Student: The target is the TipAS antibiotic-recognition domain-containing protein from unclassified Sphingomonadales.

Target sequence: MIERVARALARRNYPGASDADIDEMWEGWADDATAAIQAMREPTKQMMDTAQLDPQDDPMVSRGMAYSAWVSMIDAAAIDTGAGEG

Starting minibinder: MSFEELVKQVAEEFAEYFLSYIVEALENGPDPSPETIEDIASEAFSSMVRFLRRKLRELRERQ

Modelled complex:
Amino acid sequence: MIERVARALARRNYPGASDADIDEMWEGWADDATAAIQAMREPTKQMMDTAQLDPQDDPMVSRGMAYSAWVSMIDAAAIDTGAGEG
Amino acid sequence: MSFEELVKQVAEEFAEYFLSYIVEALENGPDPSPETIEDIASEAFSSMVRFLRRKLRELRERQ
């Protein structure tokens, strides 16, 4: 999934680029894509508060549950892109 | 329902939405900045929590 984020960054910087052009350049954006995804990995206190994690909601979504689901999704995205030679 | 099964289900179903949202926001939005990244992440996180709550509600109604 790093690749898809990197392609988005490349395309925004070269809006007229063809898919072939993006295929050639996206790897040059992979470090920026990784940094953006890793910056999102640890939810901030503000993100947790904004998400309305109210323990009285029915059904309740705990902060632990939300954290685990979020980081599992982020890690799967990051690892999947890095292991894509198979 | 186990906690681990719910996390897997959310990861599989929401990962594509999350990725599509991030890709669209970065491709078509304003220049990436710490503020822009946090806004994108915050909205995606809130959507994930609402999705989790909906999944839990559906499972409870089926019991």

Tutor: All structures and binding outcomes here are computed estimates, which experiments would have to confirm.

Student: In the first trial, would the swap A44I give the binder a firmer predicted hold?

Tutor: No, it is expected to hold about as firmly as before. Alanine 44, in the binder's second helix, rests against the target's W70. The larger isoleucine touches the same ring, so the extra bulk seems tolerated without being useful.

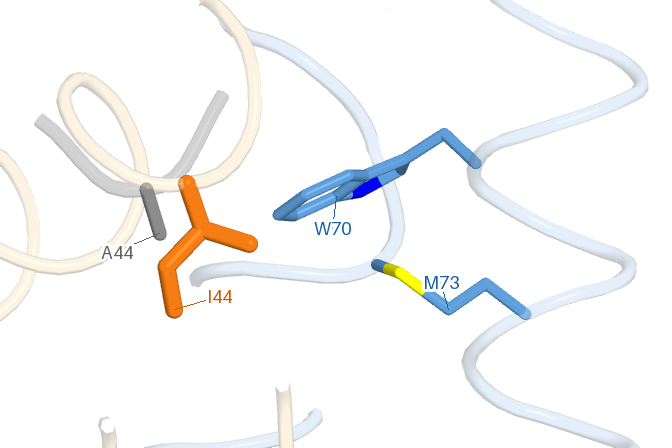
A44I beside target W70 and M73, with the old side chain gray, the new one orange and target residues blue. Only one of the repeated predictions is pictured each time, with dashes for its possible hydrogen bonds; the text counts only contacts that most of the models share.

Student: Would D31P disrupt the modelled binding?

Tutor: No, predicted binding looks undisturbed. D31, in the binder's loop, forms a salt bridge with target R12, which the uncharged proline hardly reaches. Binder P30 also loses its backbone hydrogen bond to R12. This design apparently can spare both, but the starting sequence remains the running best.

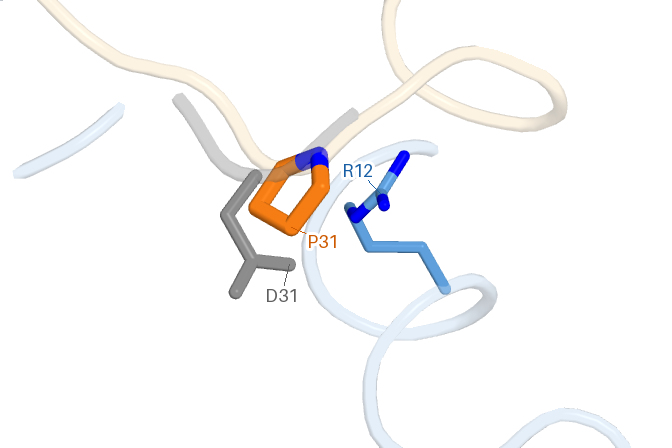
D31P beside target R12.

Student: Would F3Y be a step backward?

Tutor: No, the prediction is more like standing still. Either ring, near the start of the binder's first helix, lies against target M65, and tyrosine's hydroxyl gains no hydrogen bond to the target.

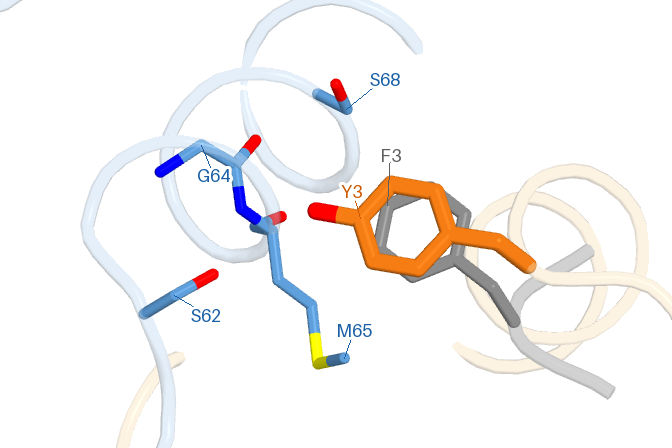
F3Y with target S62, G64, M65 and S68.

Student: With I37L+A41F+F45W, would the binder be expected to hold on more firmly?

Tutor: No, less firmly, and the model cannot place it with confidence. Beforehand, binder I37 and A41 touch target M40, while binder F45 nestles among target P43, M47, M48, A51, A66 and W70. Two enlarged side chains may overcrowd this face of the second helix, but no single swap can be blamed.

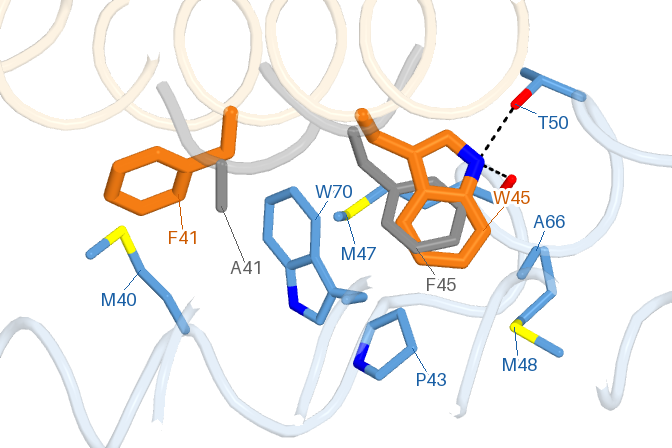
A41F+F45W among target residues including M40, M47 and W70.

Student: Would E16P+L19V+I37L disrupt predicted binding?

Tutor: No, it enhances binding in the model and becomes the running best. In the first helix, position 16 trades a salt bridge with target R4 for proline packing against target M1. Binder V19 still touches M1 and R4, and binder L37 still touches target M40. Nearby, binder A15 gains target M1, and binder F18 gains target I37 and A77. Broader nonpolar contact may outweigh the lost salt bridges, including binder E27's with target R11, though the swaps cannot be credited separately.

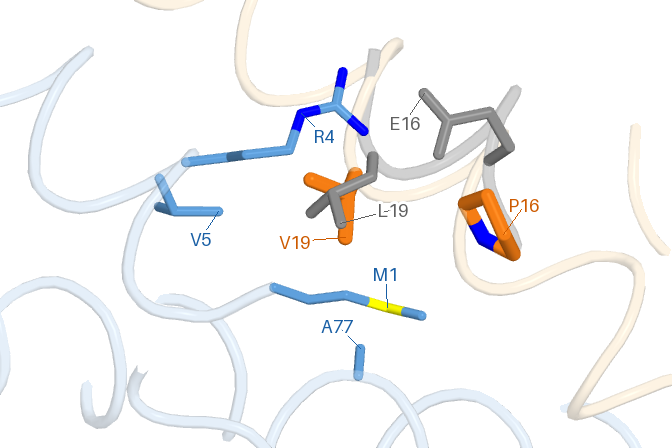
E16P+L19V with target M1, R4, V5 and A77.

Student: Would adding A11G set the binder back?

Tutor: No, it is a predicted step forward, and it is kept. Alanine in the first helix sits against target S72 and M73, whereas glycine only grazes target A69 and M73. The gains come from neighbors: binder V7 picks up packing with target M65 and A69, and binder K8 makes a backbone hydrogen bond with S72. Removing the methyl group plausibly lets the helix settle closer.

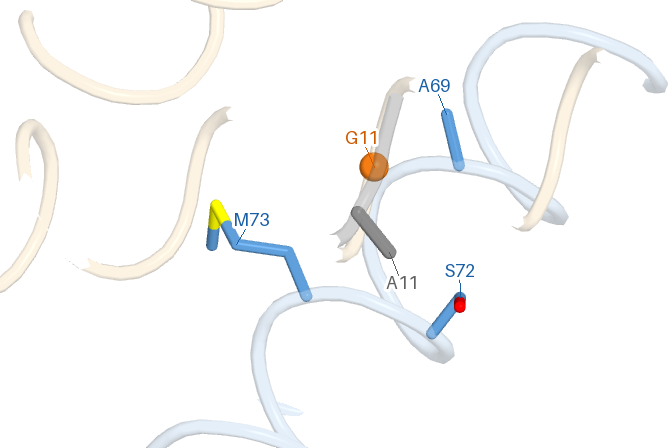
A11G with target A69, S72 and M73.

Student: Would P30E make the computed hold firmer?

Tutor: Yes, the predicted hold is firmer, so E30 joins the running best. This loop position has a backbone hydrogen bond with target R12 either way, so its own contacts don't explain the gain. Elsewhere, binder P16 gains a backbone hydrogen bond with target R4, and binder L37 and I40 reach target A36 and M40, respectively, while binder L26 loses its backbone bond to R12. Replacing the rigid proline may let the helices readjust.

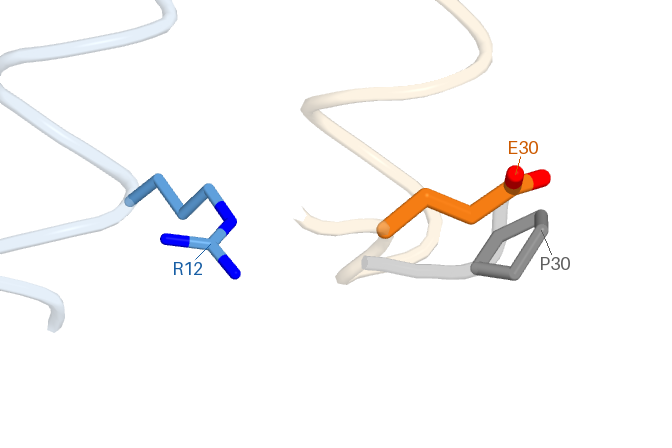
P30E beside target R12.

Student: Is S20D predicted to disrupt binding?

Tutor: No, modelled binding looks undisturbed, and serine stays. This first-helix position exchanges a hydrogen bond with target R4 for a salt bridge. Charged groups pay to shed water when they pair, which may cancel the added attraction.

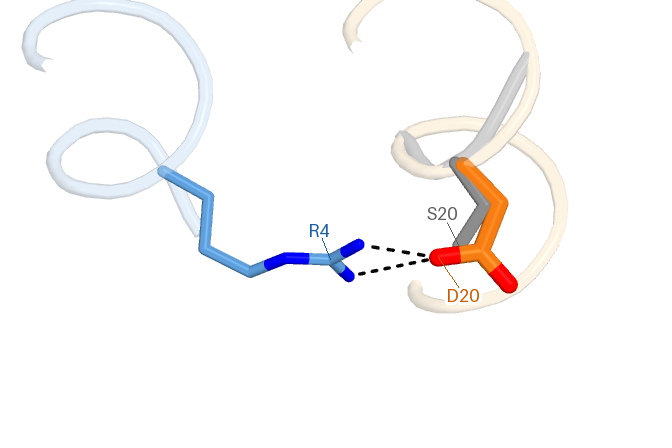
S20D beside target R4.

Student: Would D31P be a step backward on the current running best?

Tutor: Yes, predicted binding worsens. Proline again gives up the salt bridge with target R12. Binder L26 and P32 gain contacts with that arginine, but binder P16 loses its bond to target R4, and binder L37 leaves target A36 and M40. Since the swap was harmless earlier, its cost seems to depend on the surrounding sequence, perhaps on the new neighbor E30.

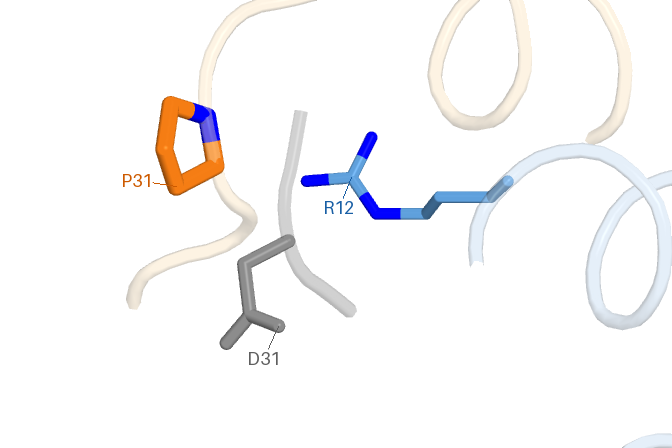
D31P with target R12.

Student: With D31S instead, would the modelled grip be tighter?

Tutor: No, it is predicted to be about the same, and aspartate stays. Serine also loses the salt bridge and scarcely touches target R12. That suggests proline's penalty involves its restricted backbone, beyond the missing charge.

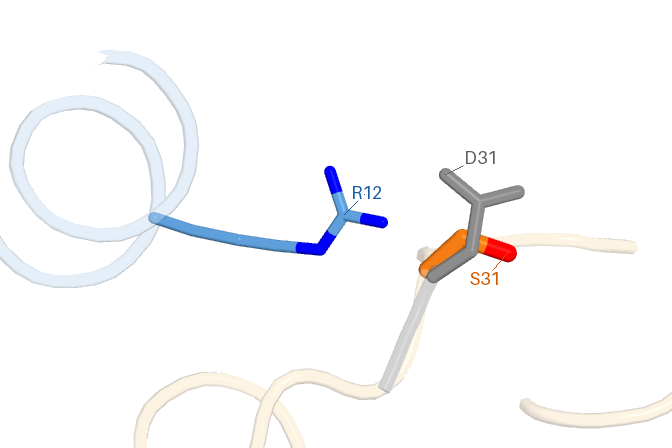
D31S beside target R12.

Student: Would G11I+L26F+R50G disrupt binding in the model?

Tutor: Yes, predicted binding is disrupted. Isoleucine 11 reaches target S72, M73 and A76, but binder K8 loses S72 and binder V7 loses target M65, undoing gains that came with glycine. Phenylalanine 26 adds target V5 to leucine's partners, A8 and L9, and position 50 has no lasting contact either way. Bulk at 11 may prop the helix away, although this trial doesn't isolate it.

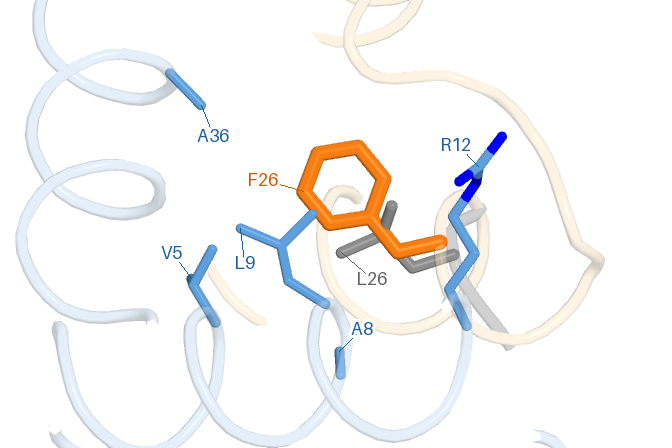
L26F with target V5, A8, L9, R12 and A36.

Student: Would F18Y be a step backward?

Tutor: No, a computed step forward, and it is carried on. The ring, in the first helix, keeps its packing with target I37, W70, M73 and I74, while giving up target M40 and A77. Its new hydroxyl hydrogen-bonds to the backbone of target I37. Tyrosine probably suits this spot because a mostly greasy pocket also offers a polar backbone partner. Binder E12 gains a hydrogen bond to target S72 as well.

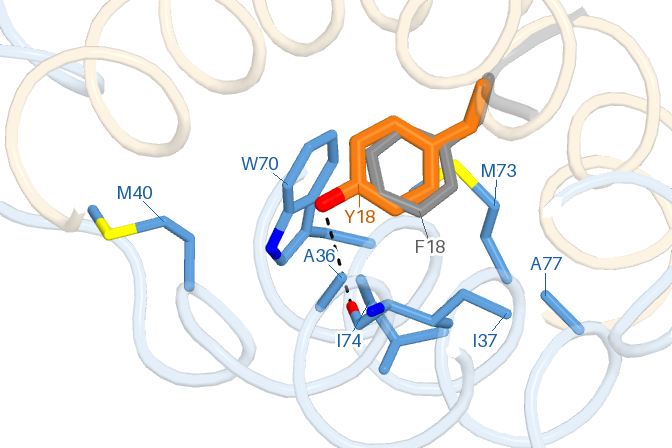
F18Y among target residues including I37, W70, M73 and I74.

Student: Would E13S be expected to strengthen the hold?

Tutor: No, the predicted hold is about as firm, so glutamate stays. Neither side chain keeps steady contact with the target. Binder K8 and E12 lose their hydrogen bonds to target S72, which suggests those bonds are not decisive by themselves.

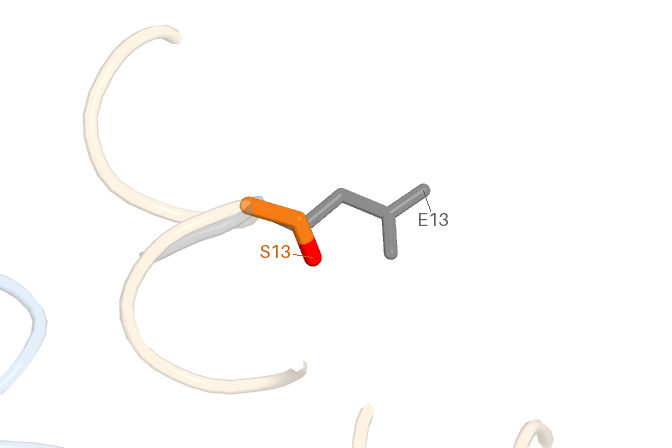
E13S, with no target residue near enough to draw.

Student: Would F3S+V7L+L37F disrupt the computed binding?

Tutor: Yes, binding is predicted to suffer. Serine 3 loses the ring's contact with target M65. Leucine 7 keeps M65 but shifts from target A69 to S68, and phenylalanine 37 keeps target A36 while trading A39 for M40. Binder K8 and E12 also lose bonds to target S72. Reduced nonpolar cover over M65 is a plausible cause, but the swaps are not separated.

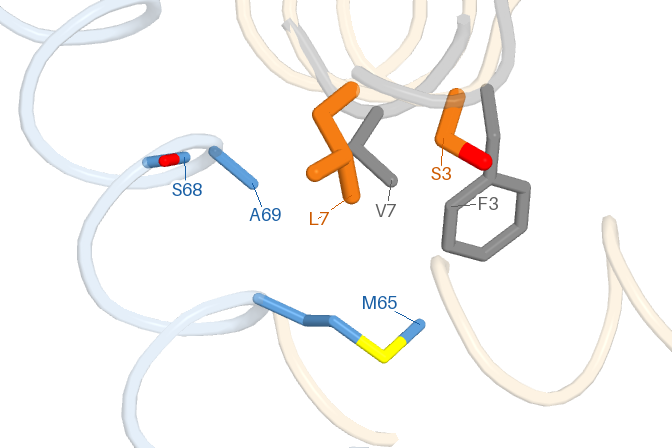
F3S+V7L with target M65, S68 and A69.

Student: Would L26V set the binder back?

Tutor: Yes, modelled binding worsens. At the end of the first helix, valine still touches target A8 and L9 and adds R12, yet binder D31 loses its salt bridge to R12 and binder L37 loses target A39. Valine is shorter and less comfortable in a helix than leucine, so it may disturb how the adjoining loop sits.

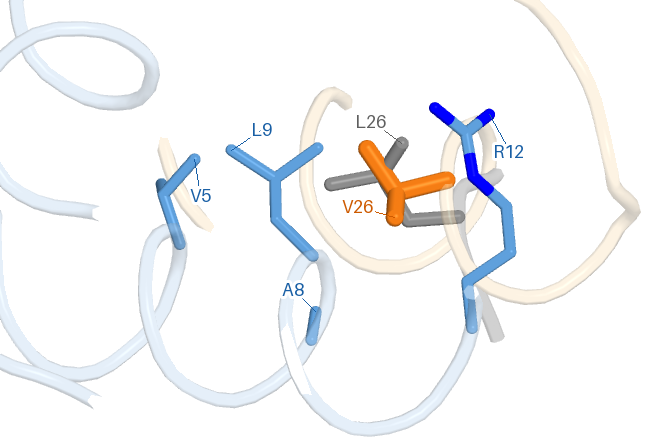
L26V with target V5, A8, L9 and R12.

Student: With Y18F+S20D+V49M, would the predicted hold be firmer?

Tutor: No, it is computed to be less firm. Phenylalanine 18 cannot make the hydrogen bond to target I37's backbone. Aspartate 20 again pairs with target R4, and methionine 49 keeps target V61 while exchanging L53 for A51 and A66. Earlier trials favored tyrosine and were indifferent to S20D, so the lost hydroxyl probably contributes, though methionine's share is unclear from this trial.

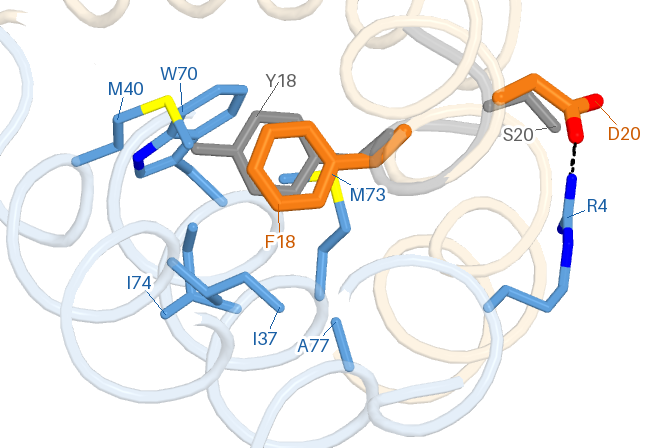
Y18F+S20D with target residues including R4, I37, W70 and M73.

Student: Would D31P disrupt predicted binding now that the binder carries Y18?

Tutor: Yes, and the computed loss is large. The salt bridge with target R12 disappears, and binder L37 loses target A36 and A39, although binder L26 gains a backbone bond to R12. A stiffened loop may misplace the start of the second helix, but the contacts don't explain the size of the drop.

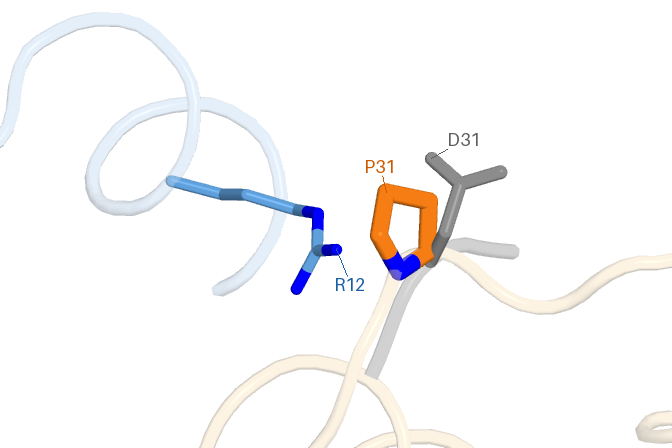
D31P next to target R12.

Student: Would V49M alone be a step backward?

Tutor: Yes, predicted binding worsens. Valine in the second helix fits against target L53 and V61, while methionine again leaves L53 for A51 and A66. Binder R50 gains a salt bridge with target D54, but binder A41 loses target M47, and the hydrogen bonds to target S72 go. The longer chain may shift the helix, and it could also account for part of the loss with Y18F+S20D+V49M.

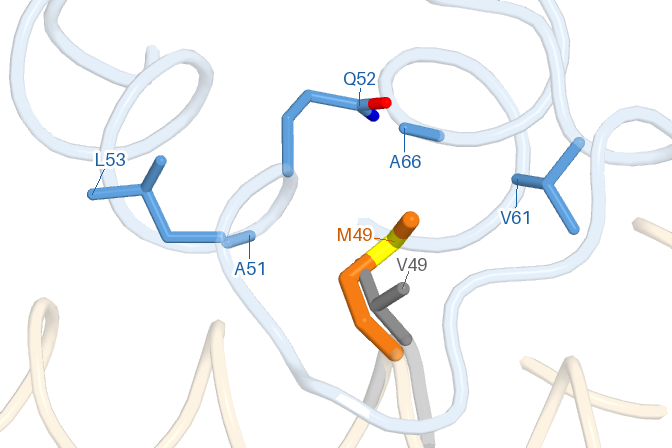
V49M with target A51, Q52, L53, V61 and A66.

Student: Which design comes out best overall?

Tutor: The one carrying A11G+E16P+F18Y+L19V+P30E+I37L. It is predicted to bind far better than the start, and its interface is modelled with confidence.

Final sequence: MSFEELVKQVGEEFAPYYVSYIVEALENGEDPSPETLEDIASEAFSSMVRFLRRKLRELRERQ

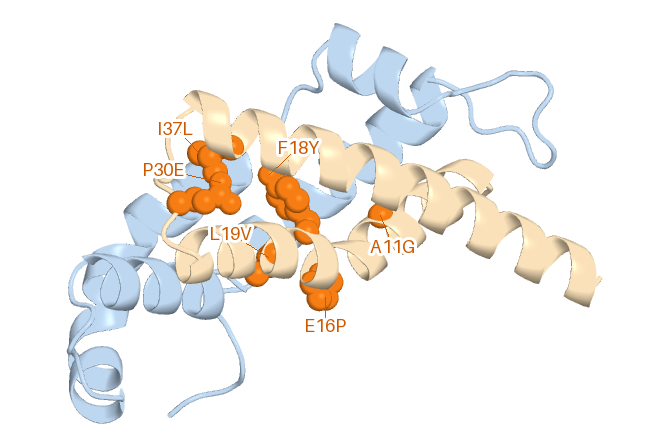
The final complex, with the target pale blue, the binder pale orange and side chains that differ from the start as orange spheres.

Student: What does this target want from a binder?

Tutor: The predictions favor two helices presenting a closely fitted, mostly nonpolar face. On the binder's first helix, they favor tiny glycine at 11, near target M73, and tyrosine at 18, combining ring packing with a bond to target I37's backbone. Leucine is preferred to valine at 26. Binder F3 and V7 cover target M65, while binder P16 and V19 cover target M1, though that pair is supported only together with I37L.

On the second helix, binder A41, A44, F45 and M48 gather around target W70, and compact valine at 49 suits target L53 and V61. Polar contacts complete the modelled interface: binder S20 with target R4, binder E30 and D31 with target R12, and binder R53 and R60 with target D57 and D58. Glutamate is favored over proline at 30, but a salt bridge at 20 or 31 shows no clear advantage over serine.

The predictions argue against proline at binder position 31 in the improved designs and against methionine at 49. Less certainly, because those swaps come in groups, they also discourage bulk at 11, removing the ring at 3, and enlarging 41 and 45 together.